# Fitting a minibinder to ribosomal protein bS6

A lone tryptophan sits on a strand of bS6, a small ribosomal subunit protein from Pseudomonadota. The site around it combines nonpolar strand residues with charged side chains and polar loops, and it was the target for a 92-residue helical minibinder.

Target sequence: MPLYEHIFLARQDLTSQQVDELTAQFKGVIEAGGGTVSKAEYWGVKTLAYRIKKNRKAHFTLFNIDAPAPAVAEMERQMGLSEDVMRSLTIRVDALEDSPSVMMMKRDRDERRGDRRRDRDGFGEEAETVEDNA

Starting binder: GGPYRKLLKEFSEEELVRRLESAKSDKELEDAAAEIVHEMKRKVPELRRFINENLAGEFVAAAADETFEDAKEEVIEALREFMEKVRRAAAQ

Structure prediction before any mutation:
């Protein structure tokens, strides 16, 4: 059965939860067509370099797909109808990679840093106890 | 370095750029970009993850431009930046 890697971009103003819902929707389309999405990997928000329009951002997601070609075509058709999907690329591959990508490692680091906040502000009193830590 | 040097031996930046420049439509550009990624992964399978993260994702981002001419220029720039990353990695 054919194997694919598929990358799609969603509008930057979606929340992470909305991206998860969109991901589940398209994973469901592949499954309904008799295929499997063995990895759905969110790469986070990345900047797009548009020379004419200022730099914009998008949510990037990678799917590993093992599916009949009609199932992939149907997913692509539904992505084309979605106002939330900006672009996608489907790449036929000979093998799927199951381990986390480098983008996942970078995202994980960014999430740890984004979780740190307010510890050492203070002079005041510790009105808040923060458990962040590296 | 070994797999990065292998990639530089198997693929010429100038020839890859010419393949992308020869595209005359969004479809041809997309097909050429996808073929380059596929060929690189086949020839240097040790770098499949590196190629995905540093080339395929950047191609999708670049191809999202509104005009074909701008998308093609950005796809070519993404390839050149990728090849520079490969040269840096090969030198280590």
């Amino acid at each position: 059965m054919p194997l694919y890697e598929h990358i799609f971009l969603a509008r930057q103003d979606l929340t992470s939860q909305q991206v998860d819902e969109l991901t589940a929707q398209f994973k469901g389309v592949i499954e309904a067509g008799g295929g499997t999405v063995s990895k759905a990997e969110y790469w986070g928000v990345k900047t797009l370099a548009y020379r004419i329009k200022k730099n914009r951002k998008a949510h990037f997601t990678l799917f590993n797909i093992d599916a009949p070609a009609p199932a992939v075509a149907e997913m692509e058709r539904q992505m084309g109808l979605s106002e939330d999907v900006m672009r996608s690329l489907t790449i036929r591959v000979d093998a799927l990679e199951d381990s986390p990508s480098v983008m996942m490692m970078k995202r994980d680091r960014d999430e740890r840093r984004g979780d740190r906040r307010r510890d050492r502000d203070g002079f005041g009193e510790e009105a808040e106890t923060v458990e962040d830590n590296a | 370095g070994g797999p990065y040097r292998k990639l530089l031996k198997e693929f010429s930046e100038e020839e890859l750029v010419r393949r992308l420049e020869s595209a005359k439509s969004d479809k041809e550009l997309e097909d050429a970009a996808a073929e380059i990624v596929h060929e690189m992964k086949r020839k240097v399978p040790e770098l499949r993850r590196f190629i995905n993260e540093n080339l395929a994702g950047e191609f999708v981002a670049a191809a999202a431009d509104e005009t074909f001419e701008d998308a093609k220029e950005e796809v070519i720039e993404a390839l050149r930046e990728f090849m520079e990353k490969v040269r840096r990695a090969a030198a280590q």

Every structure here was predicted, and every judgment of binding was computed from those structures rather than measured. Each step made one mutation in the working design, the best binder so far, and only predicted improvements were carried forward. Mutated positions always belong to the binder.

## The target's strands and basic residues

Step 1 changed V to P at position 37, in helix 3, where the valine rested against target I91. The mutation left a weaker predicted binder and was dropped. The complex could not be modelled reliably, so the new contacts were unknown. Proline lacks a backbone amide hydrogen and may have distorted the helix.

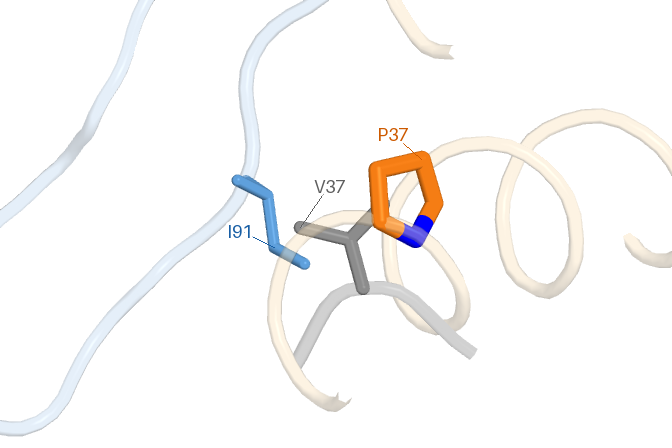
V to P at position 37, with the old side chain in gray, the new one in orange and target I91 in blue. Here and below, any dashes link polar atoms that lie close in one sampled model; some don't hold up in repeat predictions, and the text doesn't count them.

Step 2 changed E to W at position 74, in helix 5, where the glutamate lay against target R51 and formed a salt bridge with it. In the prediction, the mutant looked like a wash, and E74 stayed. The tryptophan leaned on target I52 instead, so nonpolar contact may have offset the lost charge pair.

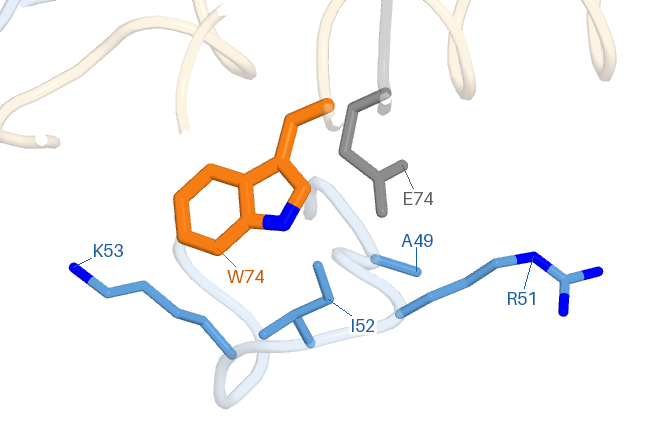
E to W at position 74, near target R51 and I52.

Step 3 changed E to H at position 58, replacing a helix 4 glutamate that formed a salt bridge with target K46. The computed binding call was a loss, and E58 was retained. No dependable binding arrangement emerged. A mostly neutral histidine would probably be a poorer partner for the lysine than a carboxylate.

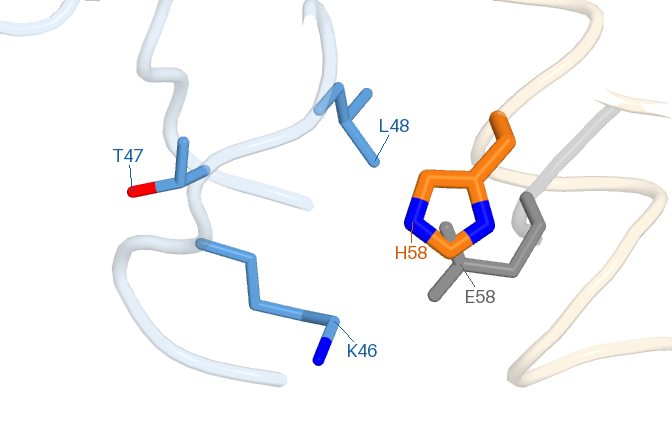
E to H at position 58, near target K46, T47 and L48.

Step 4 changed H to R at position 38, in helix 3, where histidine hydrogen-bonded to the backbone of target R92. The prediction marked this as probably neutral, and it was not adopted. Arginine kept that bond and added packing against R92, while the binder shifted and its R49 gained a salt bridge with target E97. Either side chain could apparently satisfy the backbone, and the extra contacts brought no clear benefit.

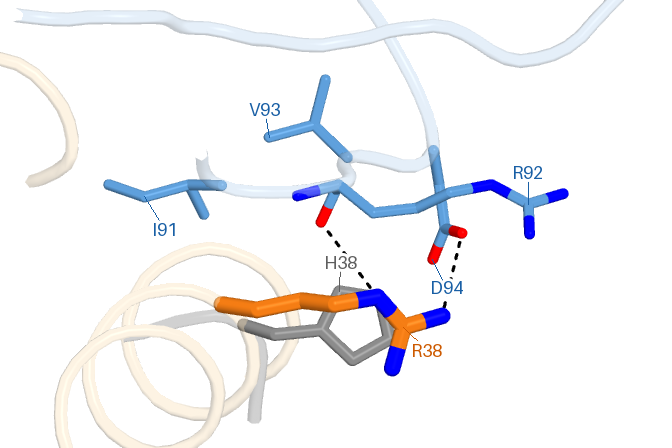
H to R at position 38, beside target I91, R92, V93 and D94.

Step 5 changed D to G at position 65, a loop residue that only grazed target R51. Predicted binding afterward was about the same, so D65 remained. Glycine sat just within reach of target R87, and binder R49 gained a salt bridge to target E97 and a hydrogen bond to target S99. The aspartate had probably contributed little.

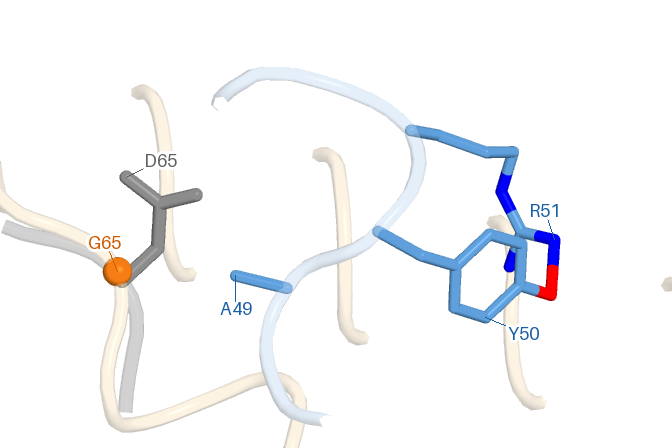
D to G at position 65, near target A49, Y50 and R51.

## Around target W43 and the E97 loop

Step 6 changed N to T at position 52, in helix 4, where asparagine made only glancing contact with target E5 and W43. This left a far stronger predicted binder, which became the working design. Threonine hydrogen-bonded to E5 and packed against W43. Elsewhere, binder R49 gained a hydrogen bond to target S99, and binder E74 lost its salt bridge with target R51. Threonine probably suited this mixed surface because it offers a hydroxyl for the carboxylate and a methyl group for the aromatic ring.

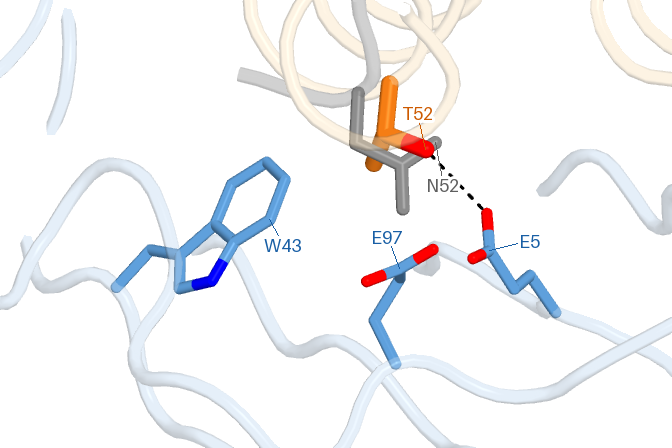
N to T at position 52, with target E5, W43 and E97.

Step 7 changed R to Y at position 49, the helix 4 arginine now hydrogen-bonded to target S99. The modelled mutant looked like a setback and was set aside. Tyrosine also bonded to S99 and lay against target E97 and S101, so the contacts did not explain the decline. Its rigid ring may have been awkward beside this polar loop.

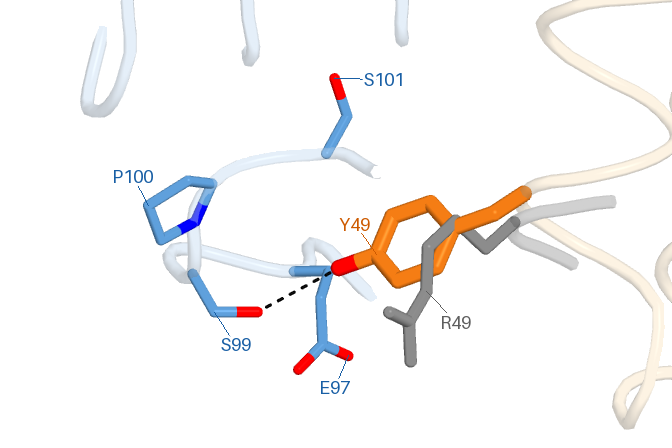
R to Y at position 49, with target E97, S99, P100 and S101.

Step 8 changed R to S at position 48, in helix 4, where arginine lay along target E97 and paired with its charge. The computed call was a gain, and S48 joined T52 in the working design. Serine hydrogen-bonded to E97, and binder K41 gained contact with target V93. A short polar side chain may have let the surfaces settle together without the cost of immobilizing a long arginine.

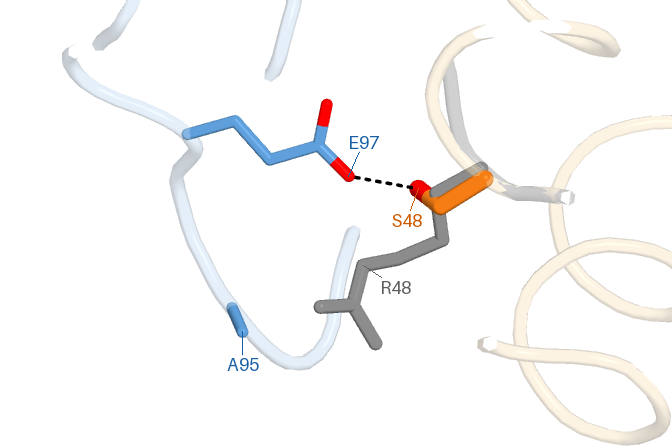
R to S at position 48, near target A95 and E97.

## The target's R87 strand and the binder's loop

Step 9 changed A to L at position 63, in helix 4. The alanine touched target R87 and hydrogen-bonded to it through the binder backbone. The prediction indicated a probably better binder, and L63 was carried forward. Leucine preserved both interactions and also reached target L89, suggesting that it buried nonpolar surface beyond the reach of alanine.

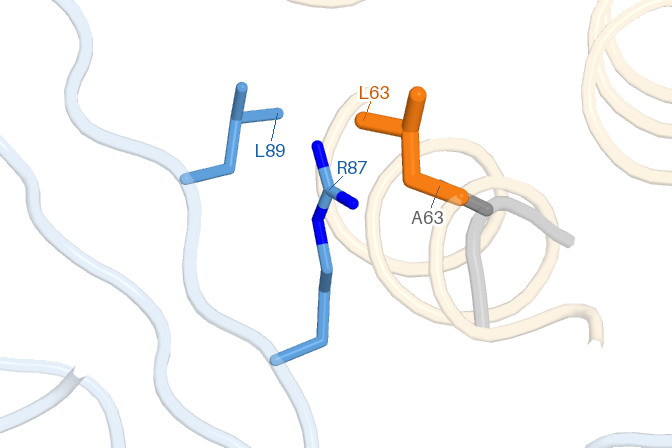
A to L at position 63, with target R87 and L89.

Step 10 changed L to Q at position 63, replacing the leucine that lay against target R87 and L89. Predicted binding afterward was weaker, and leucine stayed. Glutamine kept the backbone hydrogen bond to R87 but neither packing contact. Its polar amide was probably a poor substitute for a branched hydrocarbon of similar size.

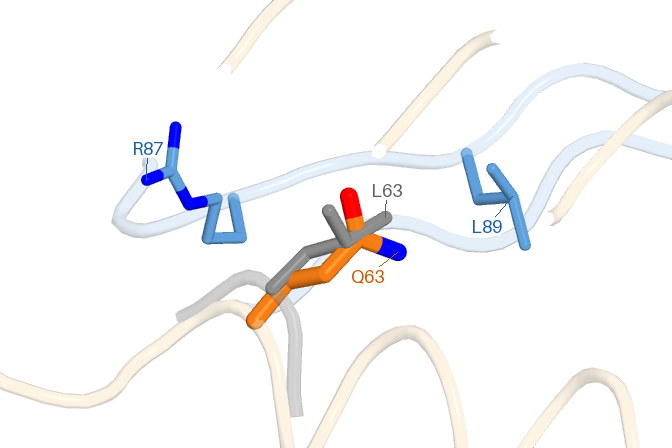
L to Q at position 63, with target R87 and L89.

Step 11 changed E to L at position 66, a loop residue that brushed target K54 and R56. The mutation left an about equally good predicted binder and was not kept. Leucine settled against target Y50, but a contact made from a potentially mobile loop may have been worth little.

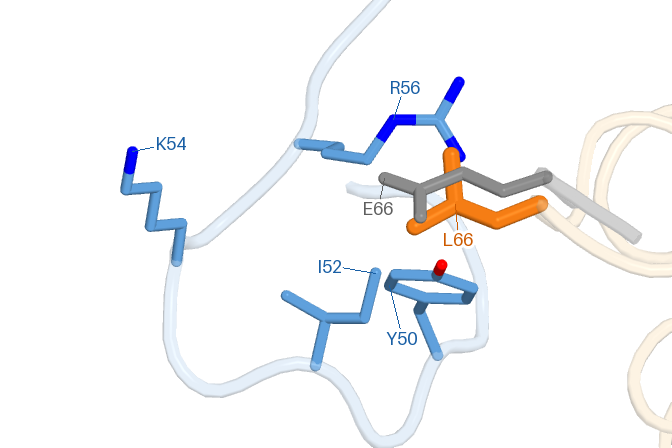
E to L at position 66, near target Y50, I52, K54 and R56.

Step 12 changed L to K at position 63, again replacing the leucine that touched target R87 and L89. This mutant looked like a step backward in the prediction and was discarded. The backbone hydrogen bond survived, but the packing disappeared and lysine put a positive charge near R87. Binder D26 lost its salt bridge to R87, and binder A64 lost its backbone hydrogen bond to target R56, although binder D65 paired with R56 and binder E66 met target Y50. As with glutamine, lost nonpolar packing was a likely cause, perhaps compounded here by repulsion.

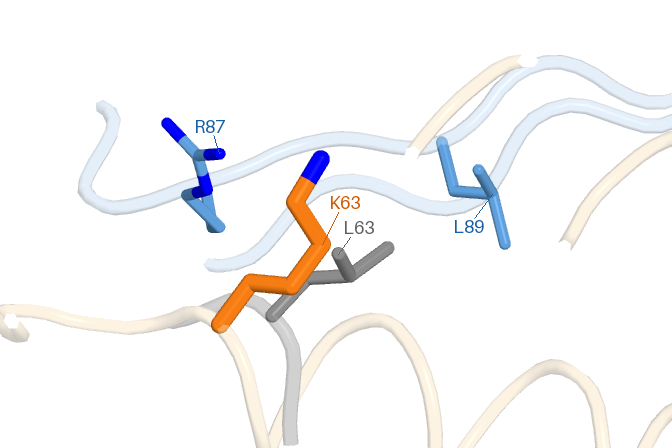
L to K at position 63, with target R87 and L89.

## The nonpolar strand surface and its flanks

Step 13 changed V to N at position 60, in helix 4, where valine nestled among target I7, L9, F60, R87, S88 and L89. The computed binding call was a large loss, and valine was retained. Asparagine hydrogen-bonded to the backbone of I7 and still touched L9, S88 and L89, but no longer packed against the others. Binder E77 and E81 gained contact with target Y50. The new bond probably could not repay the cost of burying an amide in a largely nonpolar patch.

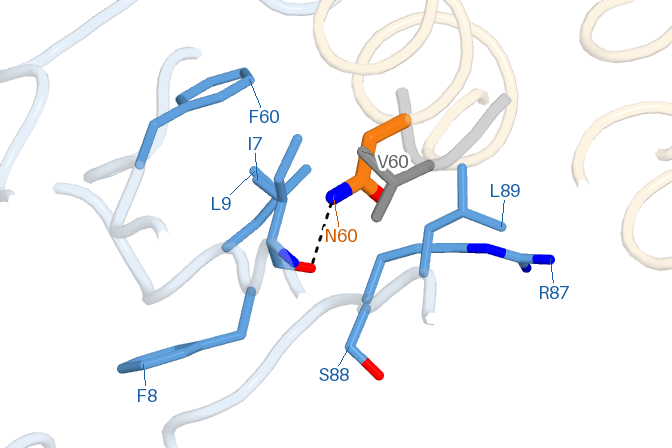
V to N at position 60, among target I7, L9, F60, R87, S88 and L89.

Step 14 changed R to V at position 49, where arginine hydrogen-bonded to target S99 and rested on target S101. The prediction read as probably neutral, so R49 stayed. Valine exchanged those contacts for packing against target E97. Neither the positive charge nor the S99 bond seemed essential, which suggested that tyrosine's earlier difficulty lay in its shape or bulk.

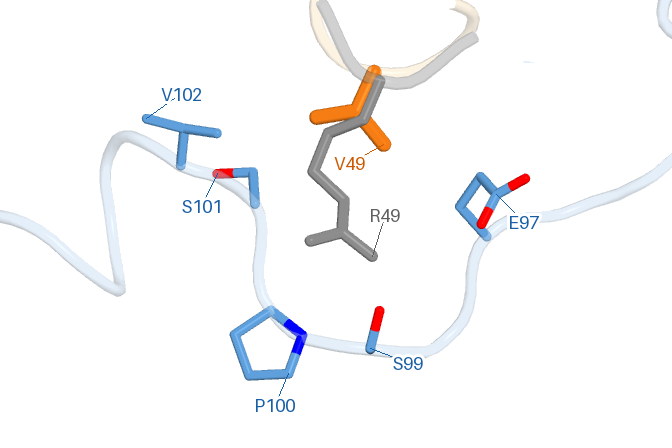
R to V at position 49, near target E97, S99 and S101.

Step 15 changed E to Y at position 66, the loop glutamate at the fringe of target K54 and R56. Modelled binding afterward was about the same, and the working design was unchanged. Tyrosine lay against R56 and hydrogen-bonded to it. As with leucine, an added contact from this position appeared to matter little.

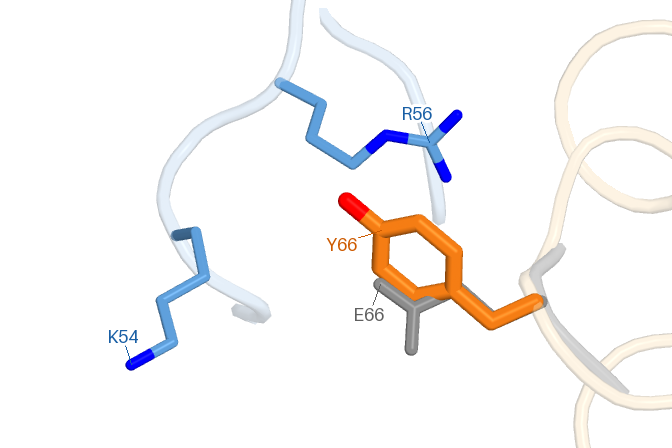
E to Y at position 66, with target K54 and R56.

Step 16 changed V to F at position 60, replacing the valine seated among target I7, L9, F60 and R87 through L89. The mutation left a far weaker predicted binder and was dropped. The mutant could not be placed on the target with confidence, so no contacts could explain the result. Phenylalanine is nonpolar, but its ring was probably too large for the space valine occupied.

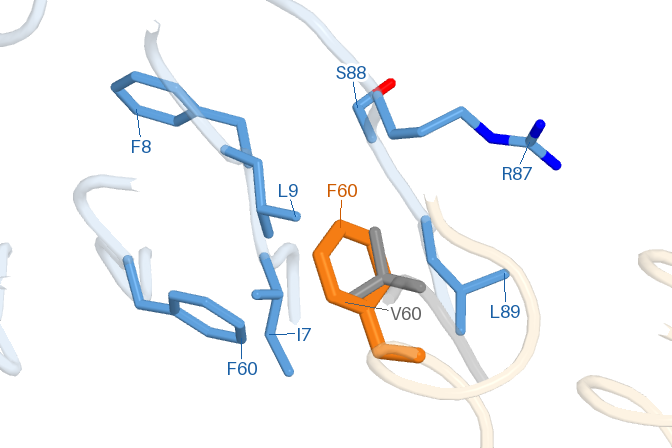
V to F at position 60, among target I7, L9, F60, R87, S88 and L89.

## The whole interface

The best design combined N to T at position 52, R to S at position 48 and A to L at position 63. It was predicted to bind far better than the starting design, and its interface was modelled with confidence.

Final binder: GGPYRKLLKEFSEEELVRRLESAKSDKELEDAAAEIVHEMKRKVPELSRFITENLAGEFVAALADETFEDAKEEVIEALREFMEKVRRAAAQ

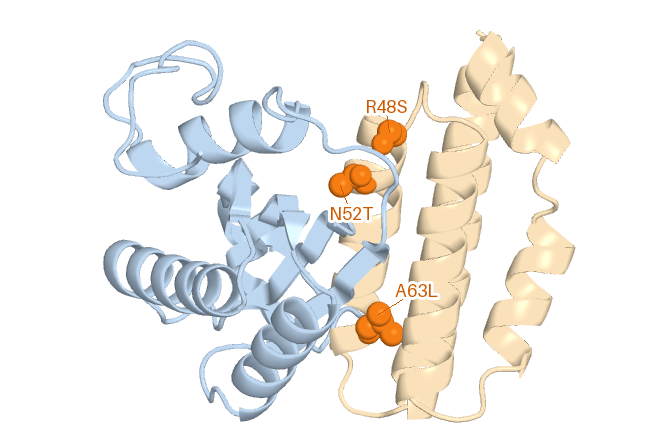
The final complex, with the target in pale blue, the binder in pale orange and the side chains that differ from the start as orange spheres.

The predictions favored an interface built around binder helix 4. Position 60 called for a compact nonpolar side chain, valine, against target I7, L9, F60 and L89. Leucine at position 63 extended the packing over target R87 and L89. Small hydroxyl-bearing residues suited two other sites: threonine at position 52 against target E5 and W43, and serine at position 48 beside target E97.

The predictions also favored keeping binder V37 against target I91 and glutamate at position 58, which faced target K46 in the starting model. Binder positions 38, 65, 66 and 74 tolerated the substitutions tried, without clear gain. The choices to avoid were proline at 37, tyrosine at 49, histidine at 58, a polar or positive side chain at 63 and, above all, a polar amide or bulky ring at 60.